# Binding the helices and loop of an IstB-like domain

## The site

This site asks a binder to cover nonpolar helical surface while accommodating charged side chains and the exposed backbone of a loop. Burying hydrocarbon is generally favorable, but a polar group buried with it needs a partner to replace the water it loses. The target is a bacterial IstB-like ATP-binding protein domain-containing protein, and the binder is a 92-residue minibinder. All structures and outcomes here are computed predictions, with no experimental check.

Target sequence: MGMASRKHFEQAATSIAALGRSELKRRIKNFRGRFRLDFTEDYLNDLSVDRLRHILLAALINAKAHG

Starting binder: GGEEEDEELADLLRQVIIVMAGEGFDSPEDIEEFYEALEENPEDDIKATLRILKDYDITAEEFKEFMEHLNVPEEDVEALERMYEKVLEEDQ

The predicted pose of the binder on its target:
Amino acid sequence: MGMASRKHFEQAATSIAALGRSELKRRIKNFRGRFRLDFTEDYLNDLSVDRLRHILLAALINAKAHG
Amino acid sequence: GGEEEDEELADLLRQVIIVMAGEGFDSPEDIEEFYEALEENPEDDIKATLRILKDYDITAEEFKEFMEHLNVPEEDVEALERMYEKVLEEDQ
Repeated sequence: MGMASRKHFEQAATSIAALGRSELKRRIKNFRGRFRLDFTEDYLNDLSVDRLRHILLAALINAKAHG
Repeated sequence: GGEEEDEELADLLRQVIIVMAGEGFDSPEDIEEFYEALEENPEDDIKATLRILKDYDITAEEFKEFMEHLNVPEEDVEALERMYEKVLEEDQ
């Protein structure tokens, strides 16, 4: 992943920052990539909004880095 | 074969990395740097990834705690724990 991807990454981070808790959880639960994110419900319900944003961002980066 | 077990463990490790990224970094830029380091070793993801977690000072206990947040078979958790313990010992 090169420096050209940084602007795409920053756009994704900005878009995610606009999402509320319910939408973040929905997108994490419905994540579809080459692997599934299978978090426990207790974990997702205990996370702050900021941590949910970081998780979704990391999932999207991971999906993009591996194709 | 044994390669399918490695793929299952690699998929679990990818989920652990996402837990770590959600809890261990306070900025999107730090998350991006972490994934840039991971990308430099894509074909040896399990061992290379575990070494990167060691470089980020993830303890064996923290690694286990990350996996407790996932709905994964206990056998897979135990296998990754053993692999990480070996990685932690390599540079001692």

At the start, the binder's first helix lies against the target's F35–F39 loop and sets I18 against target I55, A58 and A59. Its second helix runs from target R6 and F9 across to I61 and N62, while binder H69, L70 and N71 follow target D38–T40. Each candidate is made from the running best and compared with it.

## The target's loop and helical face

The first candidate combines Q15L, I31L, E32R and E68R, and predicted affinity falls sharply. No reliable pose emerges, so only the old contacts offer clues. Binder Q15 hydrogen-bonds to the backbone of target R36 and D38, which a leucine side chain cannot do. Binder E32 pairs with target R6, where arginine would bring like charges together. Either could matter, as could reshaping I31 against target H54 and A58, while E68 only grazes the target. The starting design remains the running best.

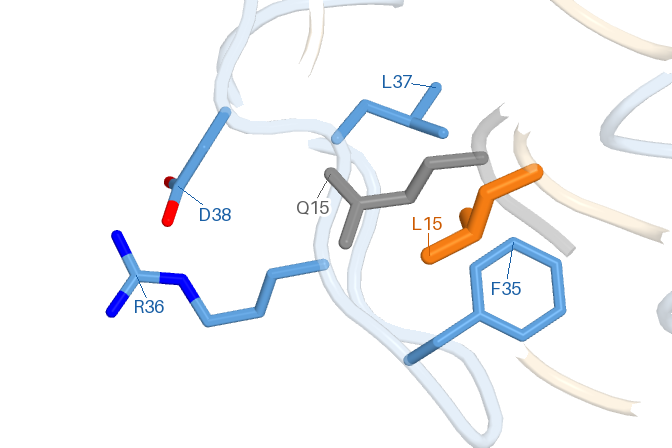
Q15L beside target F35, R36, L37 and D38, with the old side chain in gray, the new one in orange and target residues in blue. Throughout, dashed lines are the polar contacts of just the one model drawn; a bond that most other predictions lack is treated as absent in the text.

A candidate with E29P, I31V, Y35W and H69D also scores far below the start and has no dependable pose. Binder Y35 lies on target A58, I61 and N62 and hydrogen-bonds to the A58 backbone, a fit that the larger tryptophan may not reproduce. Proline could disturb the binder's second helix, and aspartate replaces a histidine resting on target Y43. The effects cannot be separated, and the set is discarded.

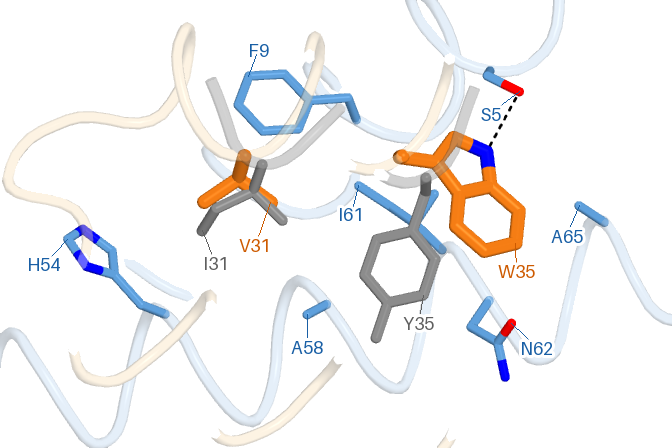
Y35W and I31V, with target F9, H54, A58, I61 and N62.

With Y35M alone, predicted affinity decreases. Methionine covers the same target residues, A58, I61 and N62, but lacks the hydroxyl that bonds to the A58 backbone. Losing that bond is a plausible cost in this setting, although binder H69 and N71 also lose their backbone pairing with the target loop. Tyrosine stays in the running best.

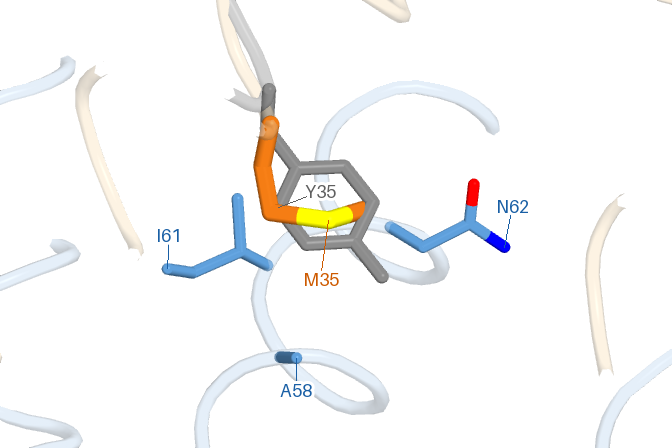
Y35M against target A58, I61 and N62.

The combination Q15D, F25W, D26N and E32D scores far below the running best. Its placement on the target is uncertain, which limits any explanation. Aspartate at binder position 15 cannot donate glutamine's hydrogen bonds and brings negative charge near target D38, while at 32 it shortens the reach toward target R6 and F9. Binder F25 bonds to target R51 and H54 through its backbone, and D26 hardly meets the target. None of these mutations is kept.

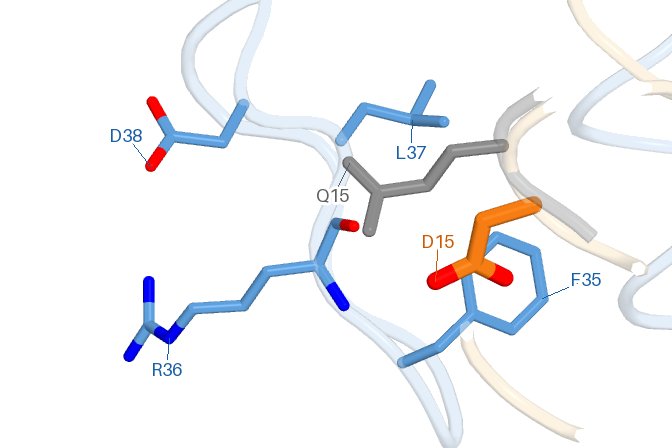
Q15D laid onto the earlier design's pose, near target F35, R36, L37 and D38.

## The surface from target F9 to A58

Next comes E32M, and predicted affinity rises. Glutamate at this position on the binder's second helix forms a salt bridge with target R6 and lies against F9. Methionine keeps touching both and adds target E10, while binder E36 takes up the salt bridge. The likely benefit is a nonpolar side chain beside the aromatic ring and one less negative charge near E10, with R6 still paired. This candidate becomes the running best.

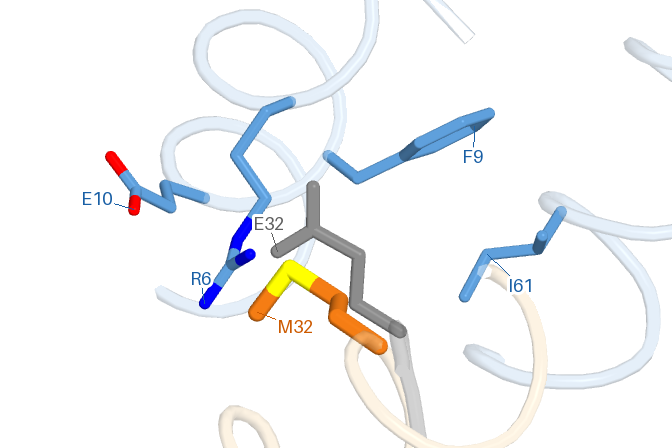
E32M among target R6, F9, E10 and I61.

I31V leaves predicted affinity about level. Valine retains isoleucine's contacts with target H54 and A58 and picks up L57, which binder P28 gives up. The smaller branched side chain seems to redistribute the packing without improving it, so the running best keeps isoleucine.

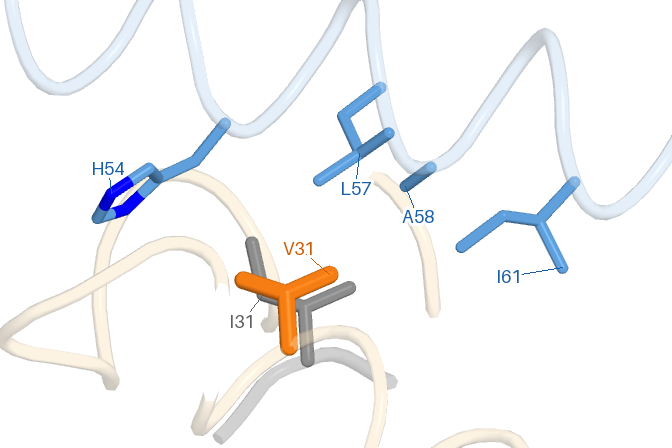
I31V beside target H54, L57, A58 and I61.

After I18E, predicted affinity drops steeply, and the binder has no credible pose. At the start, I18 projects from the binder's first helix into a nonpolar cluster of target F35, L37, I55, A58 and A59. A carboxylate there would probably shed its water without finding a compensating charge. Because the mutation stands alone, it is direct evidence against an acidic residue here, and I18 stays.

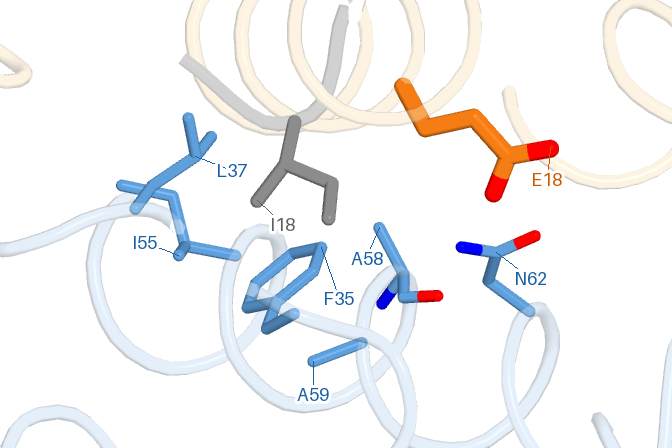
I18E among target F35, L37, I55, A58, A59 and N62.

Pairing I31V with Y35M gives a candidate that scores above the running best. Binder V31 touches target H54, L57 and A58, M35 covers A58, I61 and N62, and the neighboring binder M32 now reaches target I61. Neither mutation helped in its earlier single test, but Y35M was tested before E32M. In the design carrying M32, tyrosine already shows no hydrogen bond to A58, so replacing it may cost less. The three nonpolar side chains may also fit better together. Both mutations are carried forward.

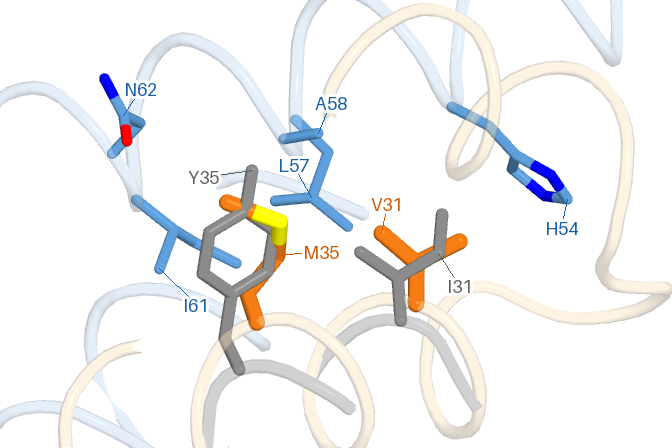
Y35M and I31V along target H54, L57, A58, I61 and N62.

Introducing D11V, I18V, S27V and V31E together causes a large decrease in predicted affinity. The binder still docks, but its V11 no longer holds target F35, and V18 loses target I55 while touching A58, A59 and N62. Binder E31 hydrogen-bonds to target H54 and the A58 backbone but gives up L57, and position 27 stays marginal. New polar contacts also form with target R51. They apparently fail to offset the lost nonpolar packing, though no single mutation can be blamed. The running best is unchanged.

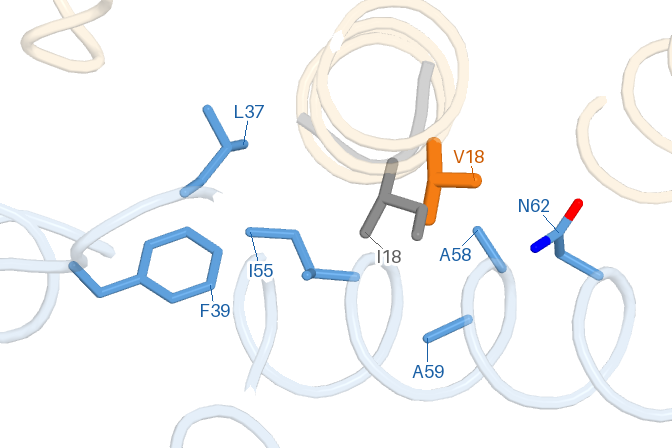
I18V with target L37, F39, I55, A58, A59 and N62.

For D6Y, M32I, E36M and I52V together, predicted affinity increases. Binder I32 keeps methionine's contacts with target F9, E10 and I61 and adds R6 and L57. Binder M36 rests against target R6 in place of the salt bridge, and binder D11 gains a salt bridge with target R34. Broader packing at 32 is a reasonable explanation, but it is not tested alone. Binder positions 6 and 52 have no persistent target contact before or after, so any effect from them is probably indirect. All four enter the running best.

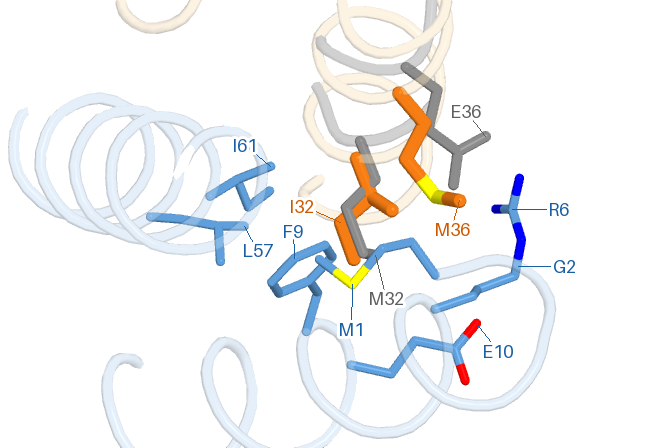
M32I and E36M near target M1, R6, F9, E10, L57 and I61.

## The loops and the rim

L70A makes little difference to predicted affinity. Leucine in this binder loop rests on target F39, whereas alanine only brushes D38, and binder H69 and N71 lose their backbone pairing with target T40 and D38. Binder Q15 meanwhile gains contact with target D38 and F39, which may compensate. The same pairing disappeared with Y35M alone, so it is a doubtful explanation for that earlier decrease. L70 is retained.

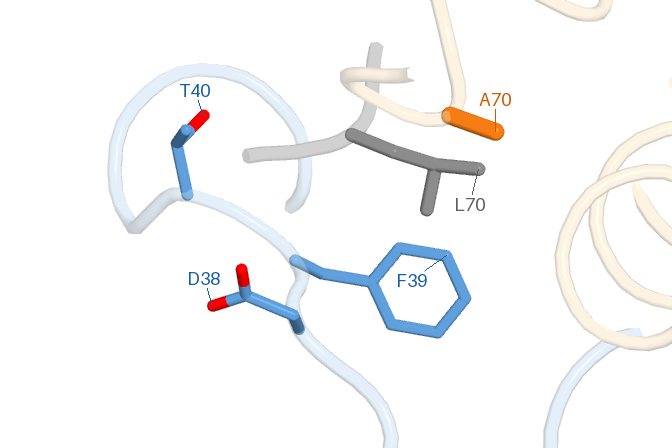
L70A next to target D38, F39 and T40.

The candidate carrying R14Y, A21Y, G22D and M36R scores far below the running best, with no trustworthy pose. Binder A21 and G22 are small residues skimming the target helix around H54, so larger side chains may not fit. Arginine at binder position 36 would face target R6, and tyrosine at 14 replaces an arginine that touches target F35 and hydrogen-bonds to N62. Crowding and repulsion are both possible, and the set is dropped.

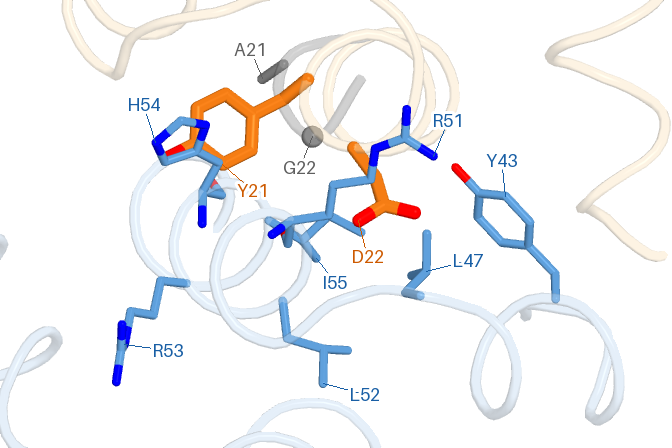
G22D and A21Y laid onto the earlier design's pose, near target Y43, R51, H54 and I55.

With R14G, predicted affinity holds roughly steady. Glycine loses the hydrogen bond to target N62 and most of the contact with F35, which binder I18 now touches. The arginine therefore appears dispensable despite its contacts. With nothing gained, the running best keeps it.

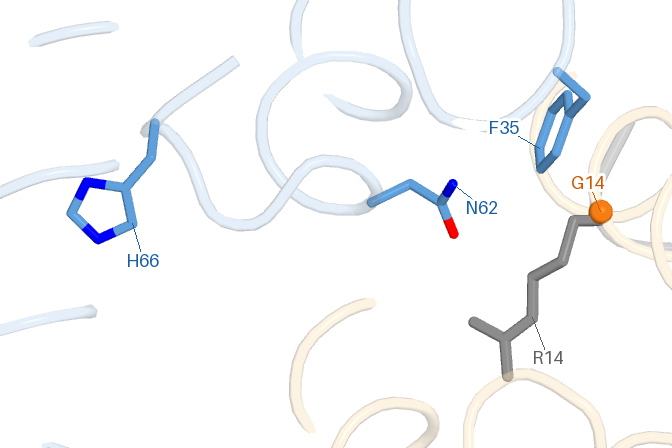
R14G beside target F35, N62 and H66.

P42T brings a large fall in predicted affinity. This binder loop proline only grazes target H66, and threonine has no lasting contact, so the local contacts do not explain the size of the fall. Elsewhere, binder D11, R14 and V31 lose their respective contacts with target R34, N62 and H54. Proline restricts backbone motion and may hold the loop in a shape that positions the helices. It stays in the running best.

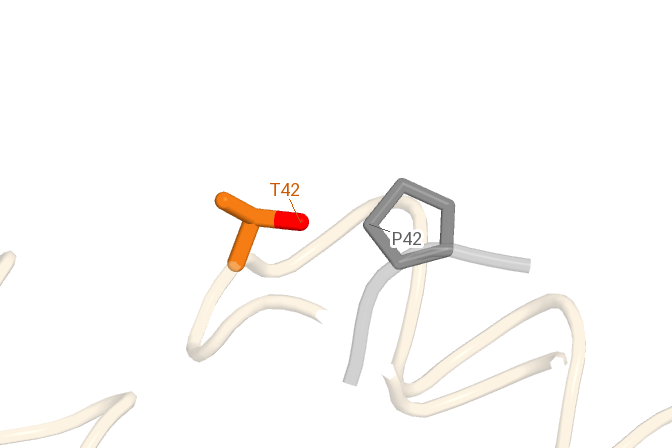
P42T, with the old binder laid onto the new pose and no target residue close enough to draw.

A candidate with E29S scores about the same as the running best. Glutamate at this spot on the binder's second helix makes no stable contact, while serine hydrogen-bonds to target E10. A bond at the rim probably gains little over the bonds both groups can make with water. The mutation is not adopted.

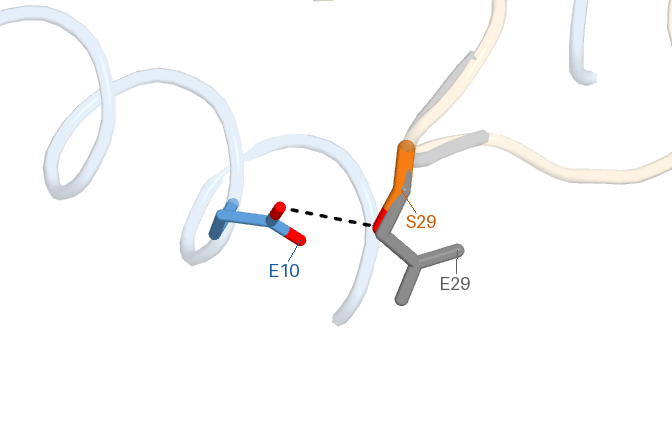
E29S with target E10.

Predicted affinity is likewise little changed by L38V. Neither side chain at this position on the binder's second helix consistently touches the target. Binder I18 gains target F35 and binder E43 bonds to target H66, while binder V31 loses target A58, and these shifts may balance out. Leucine remains.

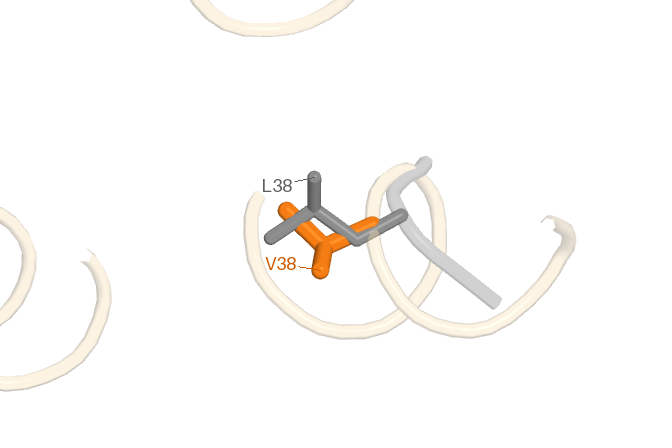
L38V, with no target residue close enough to draw.

## The whole interface

The overall best is the candidate that added D6Y, M32I, E36M and I52V. Relative to the start it carries D6Y, I31V, E32I, Y35M, E36M and I52V. Its predicted affinity is far higher, and its interface is modelled with confidence.

Final binder: GGEEEYEELADLLRQVIIVMAGEGFDSPEDVIEFMMALEENPEDDIKATLRVLKDYDITAEEFKEFMEHLNVPEEDVEALERMYEKVLEEDQ

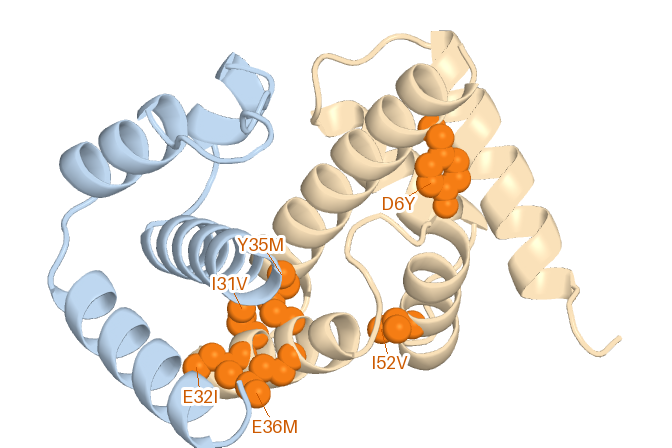
The whole final complex, with the target in pale blue, the binder in pale orange and side chains that differ from the start as orange spheres.

The predictions favor a continuous nonpolar face against the target's helices. Binder position 18 suits isoleucine against target I55, A58 and A59. Position 32 favors an uncharged, hydrophobic side chain beside target F9, with isoleucine also reaching L57 and I61. Valine at binder 31 and methionine at 35 extend that face across target H54 to N62, but their benefit appears only as a pair with a nonpolar residue at 32. Binder M36 can cover target R6 without a salt bridge.

Around that face, the best design keeps binder Q15 bonded to the target's loop backbone, V19 and E23 on target Y43, and small residues at 21 and 22, although none is tested alone. Binder positions 14, 29, 38 and 70 tolerate the substitutions tried singly. The clearest things to avoid are an acidic side chain at binder 18 and threonine in place of P42. The combined mutations suggest, less firmly, avoiding charge at binder 31, bulk at 21 and 22, and arginine opposite target R6.